Interviewer: The target is a glpG-like protein from unclassified Caudoviricetes, with this sequence: MLRANHATIAALFLIYVLPLDPLGFASGPSYPFWTRLSYMFFHVNIWHLIGNSYALKVMRIGKREIARSYIMAVLASFFSTSPVIGASAMIFATWGERLASAKWKDRAIWASSLVLSYVIPGISWEIHLASSLIGFCWIKLYNLYHDYRLVSRGE

The starting binder is a nanobody: QVQLVESGGGLVQAGGSLRLSCAASGRTDSILLMGWFRQAPGKEREFVAAISWKGGYTYYADSVKGRFTISRDNAKNTVYLQMNSLKPEDTAVYYCAARTFFLGDDVNGGFDYWGQGTQVTVSS

Predicted structure:
Amino acid sequence: MLRANHATIAALFLIYVLPLDPLGFASGPSYPFWTRLSYMFFHVNIWHLIGNSYALKVMRIGKREIARSYIMAVLASFFSTSPVIGASAMIFATWGERLASAKWKDRAIWASSLVLSYVIPGISWEIHLASSLIGFCWIKLYNLYHDYRLVSRGE
Amino acid sequence: QVQLVESGGGLVQAGGSLRLSCAASGRTDSILLMGWFRQAPGKEREFVAAISWKGGYTYYADSVKGRFTISRDNAKNTVYLQMNSLKPEDTAVYYCAARTFFLGDDVNGGFDYWGQGTQVTVSS
Repeated sequence: MLRANHATIAALFLIYVLPLDPLGFASGPSYPFWTRLSYMFFHVNIWHLIGNSYALKVMRIGKREIARSYIMAVLASFFSTSPVIGASAMIFATWGERLASAKWKDRAIWASSLVLSYVIPGISWEIHLASSLIGFCWIKLYNLYHDYRLVSRGE
Repeated sequence: QVQLVESGGGLVQAGGSLRLSCAASGRTDSILLMGWFRQAPGKEREFVAAISWKGGYTYYADSVKGRFTISRDNAKNTVYLQMNSLKPEDTAVYYCAARTFFLGDDVNGGFDYWGQGTQVTVSS
């Protein structure tokens, strides 16, 4: 059975080989709303695609995480001041979600990646931070709701 | 290995128009995006406009949207910036830039080749 992250990576590569200019699918201010639903699936060159694909593989992102991270990437696109493209918003949304239960080492690696996003030209620290915060806040609210339900039921 | 040469700068009165050109040479087949930046005295360099090489999709800074138009001629490997309704605050050195590498997700950053710059002065 093909795992969800491998199916996602395969889809990204299939989209990459289409005879189109991926930069037309970037999303941001003053762009049509529909680009906010699709930008995460387009990559400008093979190195951009390989980097995101590697992250998807190593994180072993599951089907439910992919679905949530997609919604979170759509939301995150409203916080970027420049046009963005590629799957990294979904990756950082999942990473942010996992930070709530992460060890200190993993939180430090995340913080280092944000610093690198800020200092390296061409990487959107805005989309990485926004998507991470959305993922983190989502899981905190979800856990709070579950704790509320347990208390309400006398459990 | 991309070389960029700007031309078309000069002095113009407020409300006037000016057209900048940037000719690319060398490994131009590696170009993904070309654009214009500007730097006024005592200020940071700022993004003005960019155009994707393959599909011709354009991106503009809010301060120039509606007044400036970026275009390309792929046969000549040349990018143009048509600047209309010029204001004194548009006074700056304008730099042509090219992006040939795209590791990240920010479309308007990461330009790796730069021209020498051309002065645009808008008098009031």

Where do they meet?

Designer: Numbering sequentially along each chain, without an antibody scheme, the binder's CDR2 loop lies against target residues Leu20, Asp21, Leu23, Gly24 and Tyr31. Its CDR3 loop reaches three stretches of the target, Val44 to His48, Ser82 to Ser88, and Gly122 to His128. However plausible they sound, all the structures and binding effects here are computed, not measured.

Interviewer: The first candidate has Leu103→Ser in CDR3. What happens?

Designer: It is expected to reduce affinity greatly. Leu103 rests against the target's Trp47, whereas the serine variant has no reliably predicted binding position. A small polar side chain is probably a poor substitute beside that broad aromatic ring. The starting design remains the parent sequence, the one each candidate is built on and compared with.

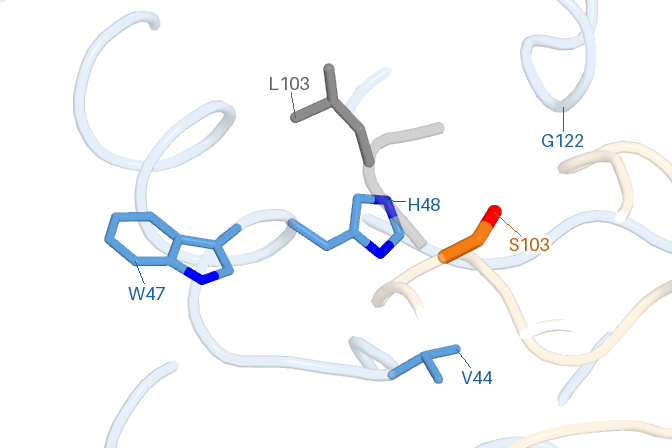
Leu103→Ser is overlaid on the parent's pose, with the old side chain gray, the new one orange, and target residues Val44, Trp47, His48 and Gly122 blue. The close-ups each come from a single predicted structure, whose polar contacts are dashed; the description keeps to bonds found in a majority of the models.

Interviewer: What about Tyr59→Phe in CDR2 with Asp105→Asn in CDR3?

Designer: The pair is expected to enhance affinity, and both changes enter the parent sequence. Position 59 gives up its hydrogen bond to the target's Leu23 backbone, but the ring now touches target Leu23, Ala26 and Pro83 as well as Tyr31. Asn105 keeps the aspartate's hydrogen bonds to target Ser88 and His128 and to the backbones of Ile85, Gly122 and Ser124. A neutral amide may be easier to bury there than a charge, though either change could account for the gain.

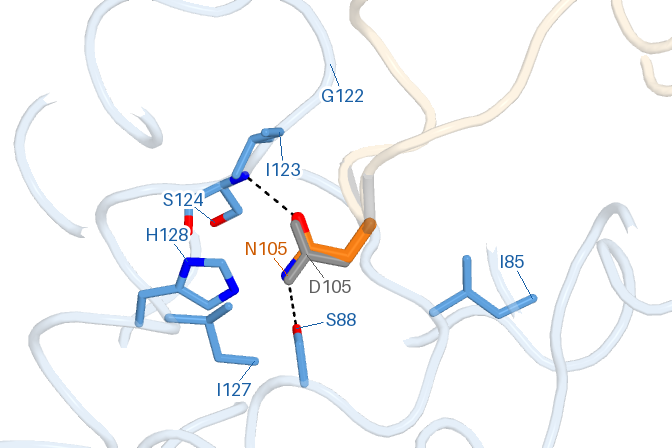
Asp105→Asn is shown among target residues including Ile85, Ser88, Gly122, Ser124 and His128.

Interviewer: And Phe59→Tyr with Phe102→Ile?

Designer: A large reduction in affinity is expected. Tyr59 regains its hydrogen bond but loses the wider packing. In CDR3, Ile102 keeps a backbone hydrogen bond to target Asn45, yet trades the phenylalanine's contacts with target Leu23 and Val44 for one with Trp47. Poorer coverage of that nonpolar patch, from both sides, is a plausible cause.

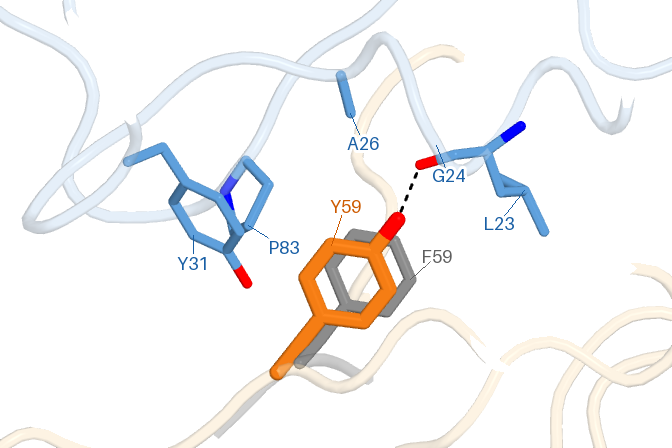
Phe59→Tyr appears beside target Leu23, Gly24, Ala26, Tyr31 and Pro83.

Interviewer: How does Asn108→Phe fare, further along CDR3?

Designer: Predicted affinity is essentially unchanged, so the parent sequence keeps asparagine. Both side chains lie against the target's Ser82 and Pro83. The larger ring finds no additional partner.

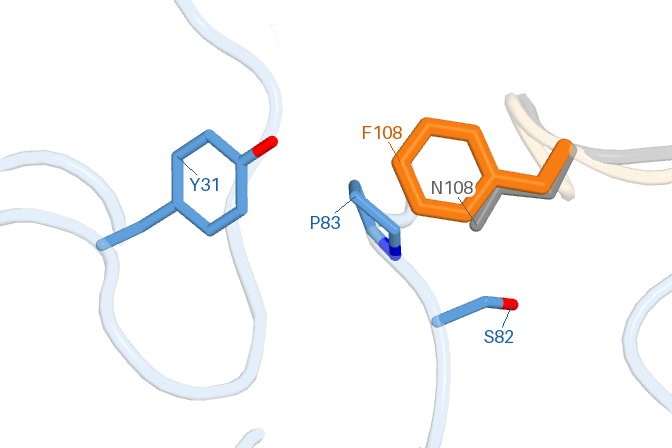
Asn108→Phe is drawn with target Tyr31, Ser82 and Pro83.

Interviewer: What does Gly55→Thr do in CDR2?

Designer: That change is expected to reduce affinity sharply. The glycine's backbone hydrogen-bonds to target Asp21. Threonine also bonds to Asp21 and touches it, but the binder's Lys54 and Tyr57 stop packing against that residue, and Lys54 loses its bond to the target's Leu20 backbone. A branched side chain may distort a turn that depends on glycine's flexibility.

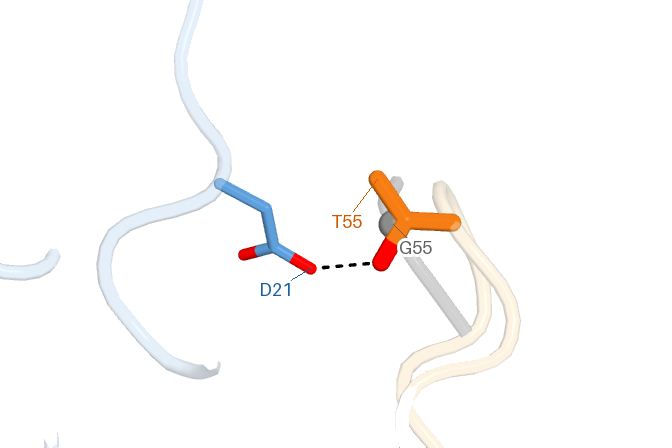
Gly55→Thr is shown next to target Asp21.

Interviewer: Suppose Phe102→Met comes with Asp106→Glu.

Designer: Together they are expected to reduce affinity. Met102 holds on to target Val44 and Asn45 but no longer touches Leu23. Glu106 preserves the aspartate's hydrogen bonds to target Ser82 and Gly122 and its packing along Gly122 to Ser124. Both replacements are more flexible and may cost more to hold in place, but their effects cannot be separated.

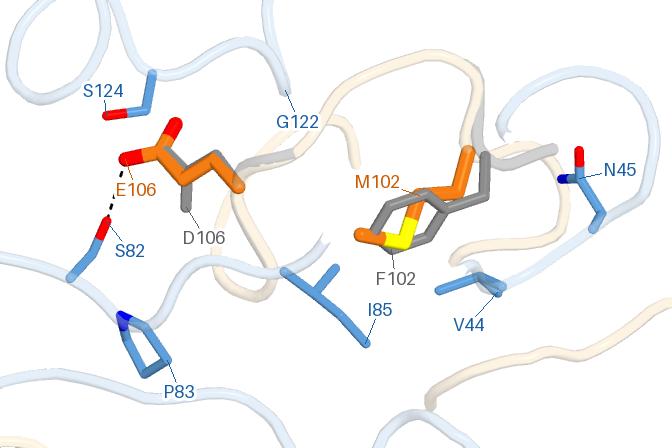
Phe102→Met and Asp106→Glu appear with target residues including Val44, Asn45, Ser82 and Gly122.

Interviewer: What is the prediction for Phe59→Tyr with Gly104→Arg?

Designer: Greatly reduced affinity is expected. In the parent sequence, the backbone of Gly104 hydrogen-bonds to target His48, while this candidate cannot be placed with confidence. A long, charged arginine may not fit where CDR3 runs so close to the target, although the tyrosine could contribute too.

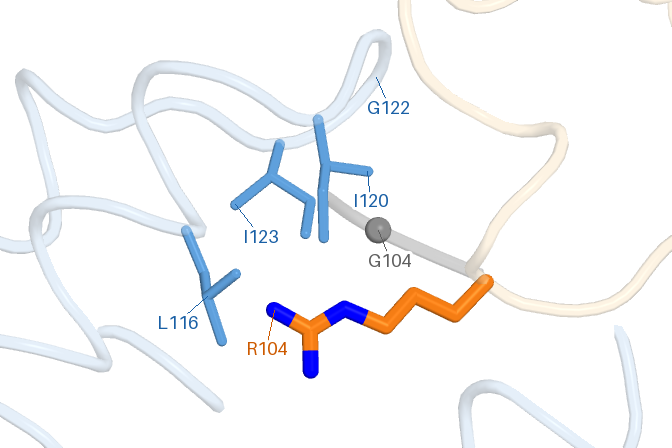
Gly104→Arg is overlaid on the parent's pose near target Leu116, Ile120, Gly122 and Ile123.

Interviewer: And the neighbouring changes Asp106→Leu and Val107→Phe?

Designer: They are expected to reduce affinity substantially. No dependable complex emerges, so I can reason only from the old contacts. Leucine's side chain cannot make the aspartate's hydrogen bond to target Ser82. Val107 nestles against target Leu23 and Pro83 and pairs its backbone with that of Pro83, an arrangement a bulky ring could disturb.

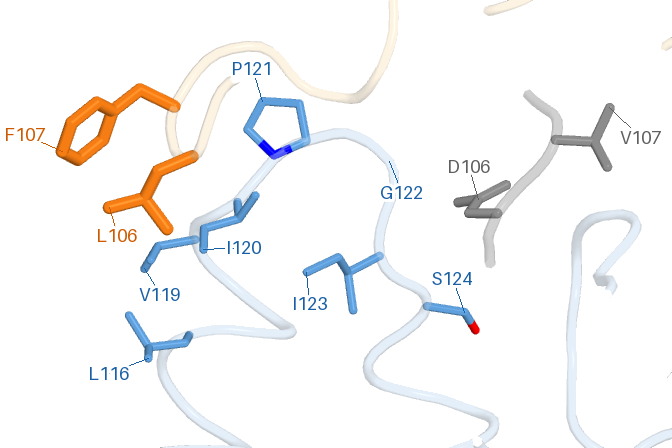
Asp106→Leu and Val107→Phe are overlaid on the parent's pose, with target Leu116 and Val119 through Ser124.

Interviewer: What comes of Gly55→Ile?

Designer: Expected affinity is steeply reduced. The model gives no trustworthy arrangement in which to follow the backbone bond to target Asp21. Isoleucine and threonine both branch close to the backbone, so their shared result suggests a problem of shape more than polarity.

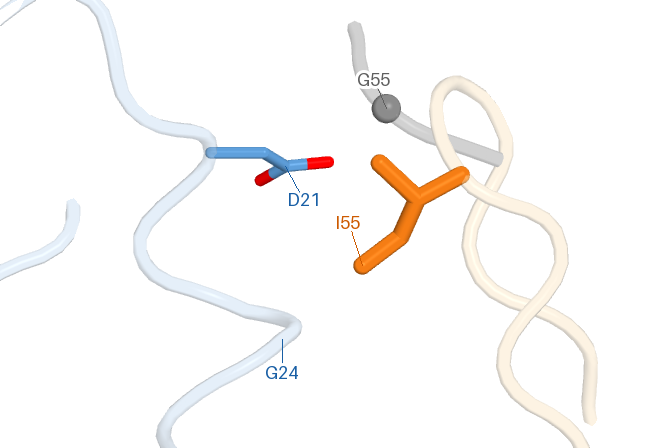
Gly55→Ile is drawn beside target Asp21 and Gly24.

Interviewer: How about Tyr57→His with Phe59→Tyr, both in CDR2?

Designer: This candidate is expected to reduce affinity. Tyr57 covers target Asp21, Leu23 and Gly24, and the smaller histidine misses Leu23. Tyr59 bonds to the Leu23 backbone but stops packing against that residue and target Ala26. The lost nonpolar contact may outweigh the added hydrogen bond.

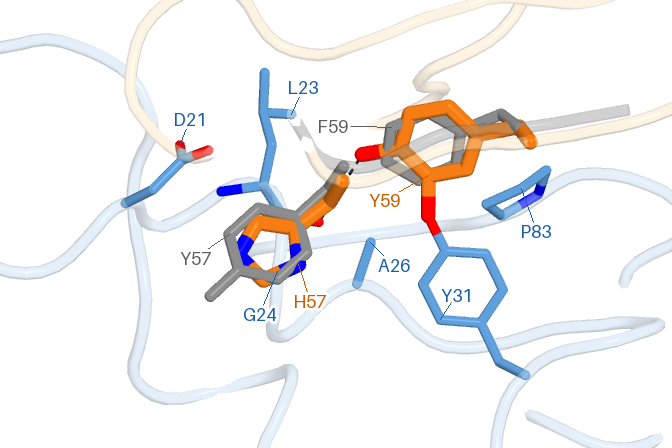
Tyr57→His and Phe59→Tyr are shown with target Asp21, Leu23, Gly24, Ala26, Tyr31 and Pro83.

Interviewer: What follows from Phe102→Tyr and Asp106→Trp?

Designer: The prediction is a severe reduction in affinity, with no clear binding position. Tyrosine adds a hydroxyl to a ring that meets the target's nonpolar Leu23 and Val44. Tryptophan puts considerable bulk where a short aspartate bonds to target Ser82. Either could unsettle CDR3.

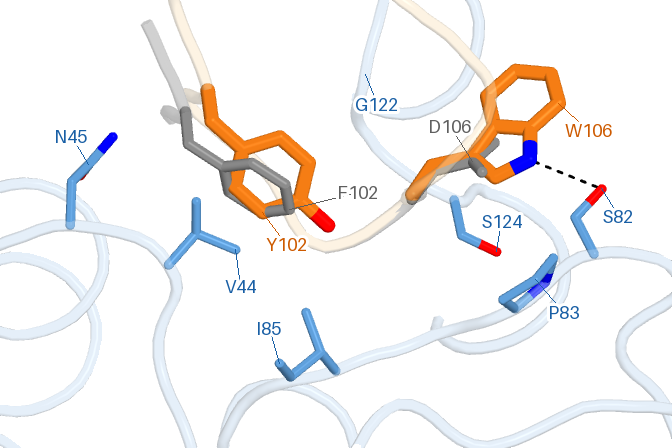
Phe102→Tyr and Asp106→Trp appear among target residues including Val44, Asn45, Ser82 and Ser124.

Interviewer: And Asn108→Leu?

Designer: It is expected to enhance affinity, and leucine joins the parent sequence. Asparagine touches target Ser82 and Pro83, while leucine touches just Pro83, so the contacts alone do not explain the gain. A medium aliphatic side chain may suit the proline ring better than either a polar amide or the larger phenylalanine.

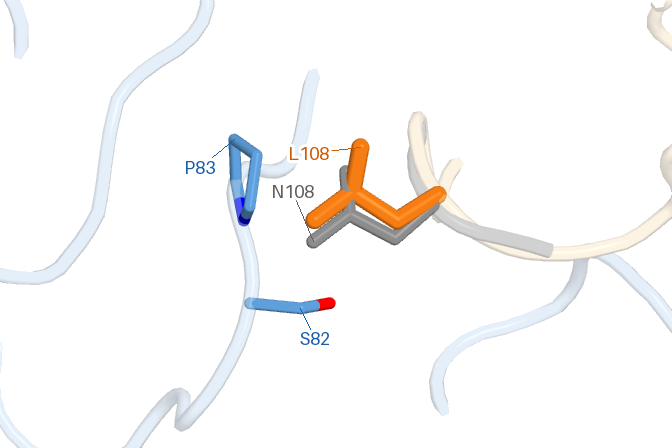
Asn108→Leu is shown beside target Ser82 and Pro83.

Interviewer: What happens with Phe101→Leu and Asn105→Tyr in CDR3?

Designer: Affinity is expected to be much reduced, and the geometry of the complex becomes uncertain. Phe101 leans on target Trp47 in the parent sequence, while Asn105 sits in its hydrogen-bond network with target Ser88, Ser124 and His128. Tyrosine is probably too large to reproduce that network, though the leucine's share is unknown.

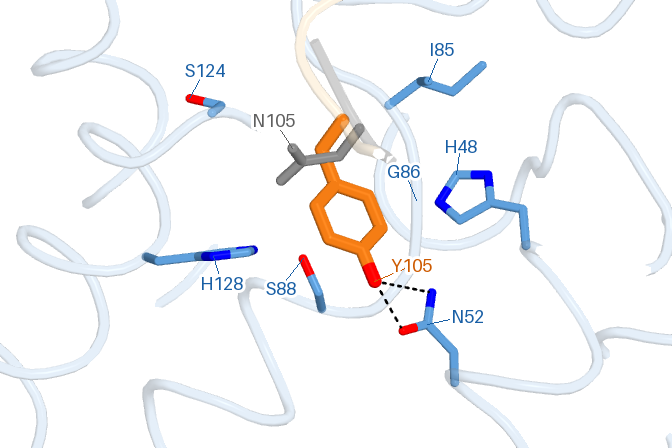
Asn105→Tyr is drawn with target residues including His48, Ile85, Ser88, Ser124 and His128.

Interviewer: How do Phe102→Ala and Gly104→Lys compare with the parent sequence?

Designer: They are expected to reduce affinity heavily, and no convincing bound structure results. Alanine removes the ring that covers target Leu23 and Val44. Lysine, like arginine earlier, adds length and charge where the binder's backbone meets target His48. Crowding is plausible in both candidates, but each carries a second change.

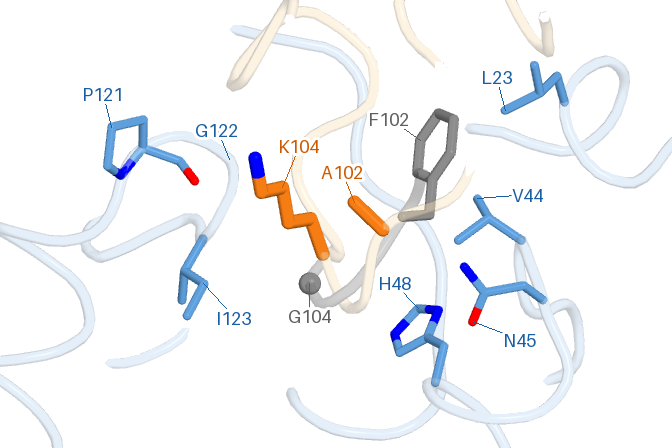
Phe102→Ala and Gly104→Lys appear with target residues including Leu23, Val44, His48 and Gly122.

Interviewer: What about Gly56→Ile in CDR2 with Asp106→Ser?

Designer: A major reduction in affinity is expected. Ser106 keeps the contacts along target Gly122 to Ser124 but loses the hydrogen bond to Ser82. Gly56 only grazes target Asp21, and isoleucine finds no lasting contact, while the binder's Lys54 slips off Asp21. The missing bond, a strained CDR2 turn, or both could be responsible.

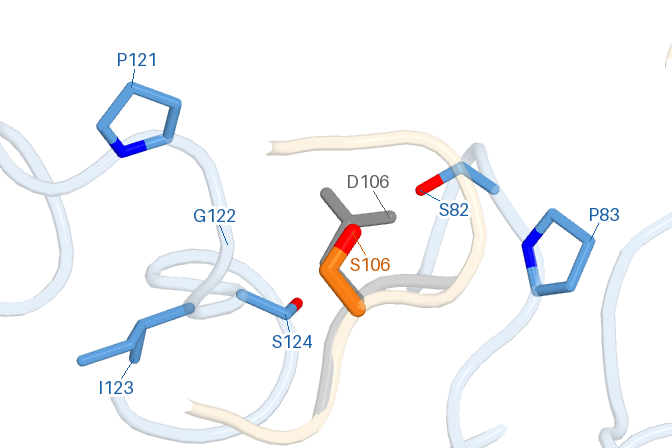
Asp106→Ser is shown with target Ser82, Pro83 and Pro121 through Ser124.

Interviewer: And Leu32→Tyr in CDR1 with Gly110→Tyr in CDR3?

Designer: These are expected to enhance affinity, and both are kept. Leu32 merely brushes target Leu23 and Val44, whereas Tyr32 settles against Val44. Gly110 hardly reaches target Pro121 and Gly122, whereas Tyr110 rests on Pro121. The binder's Phe101 loses contact with target Trp47, but firmer packing at the edges seems to compensate. Neither tyrosine can be credited alone.

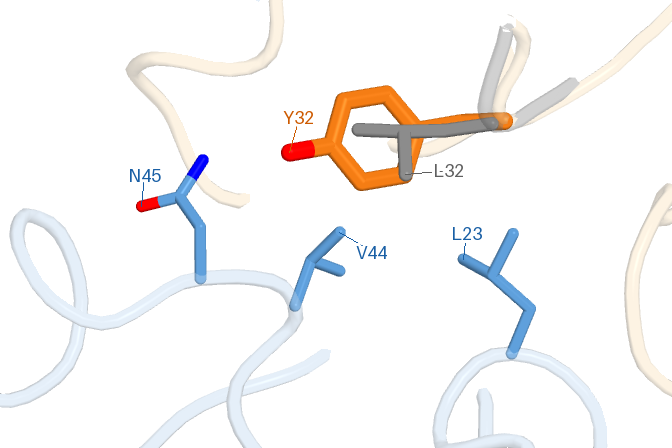
Leu32→Tyr is drawn near target Leu23, Val44 and Asn45.

Interviewer: Which design comes out best overall?

Designer: The one carrying Leu32→Tyr, Tyr59→Phe, Asp105→Asn, Asn108→Leu and Gly110→Tyr. Its interface is confidently modelled, and its expected affinity is greatly enhanced over the start. Its sequence is: QVQLVESGGGLVQAGGSLRLSCAASGRTDSIYLMGWFRQAPGKEREFVAAISWKGGYTFYADSVKGRFTISRDNAKNTVYLQMNSLKPEDTAVYYCAARTFFLGNDVLGYFDYWGQGTQVTVSS

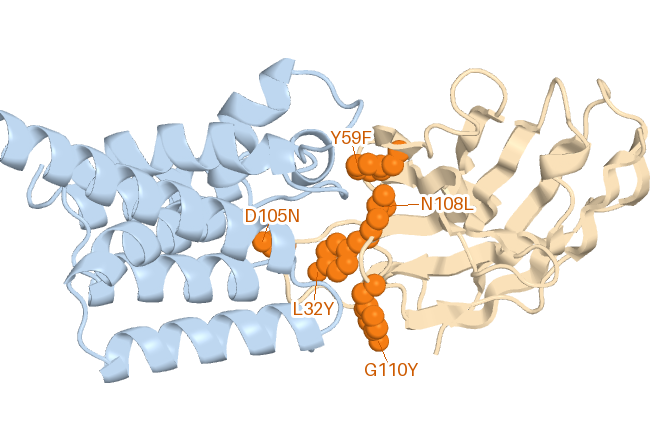
The whole final complex shows the target in pale blue and the binder in pale orange, with side chains that differ from the start as orange spheres.

Interviewer: So what does this target want from a binder?

Designer: The predictions favor short polar side chains at the centre of CDR3. Asn105 bonds to target Ser88 and His128, Asp106 bonds to target Ser82, and both pair their backbones with target Gly122. Around them, the preference is for nonpolar packing: Phe102 on target Leu23 and Val44, Phe59 on target Tyr31 and Pro83, and Val107 and Leu108 on that same proline. Tyrosines at binder positions 32 and 110 are favored as a pair, reaching target Val44 and Pro121.

The clearest things to avoid, because single changes show them, are a branched residue in place of the binder's Gly55 and serine in place of its Leu103. Paired changes argue, less directly, against long positive side chains at binder position 104, bulky residues at 105 to 107, and replacing Phe102 or Asp106. The predictions favor preserving the tight turns and hydrogen-bonded centre, and adding well-fitted packing around the rim.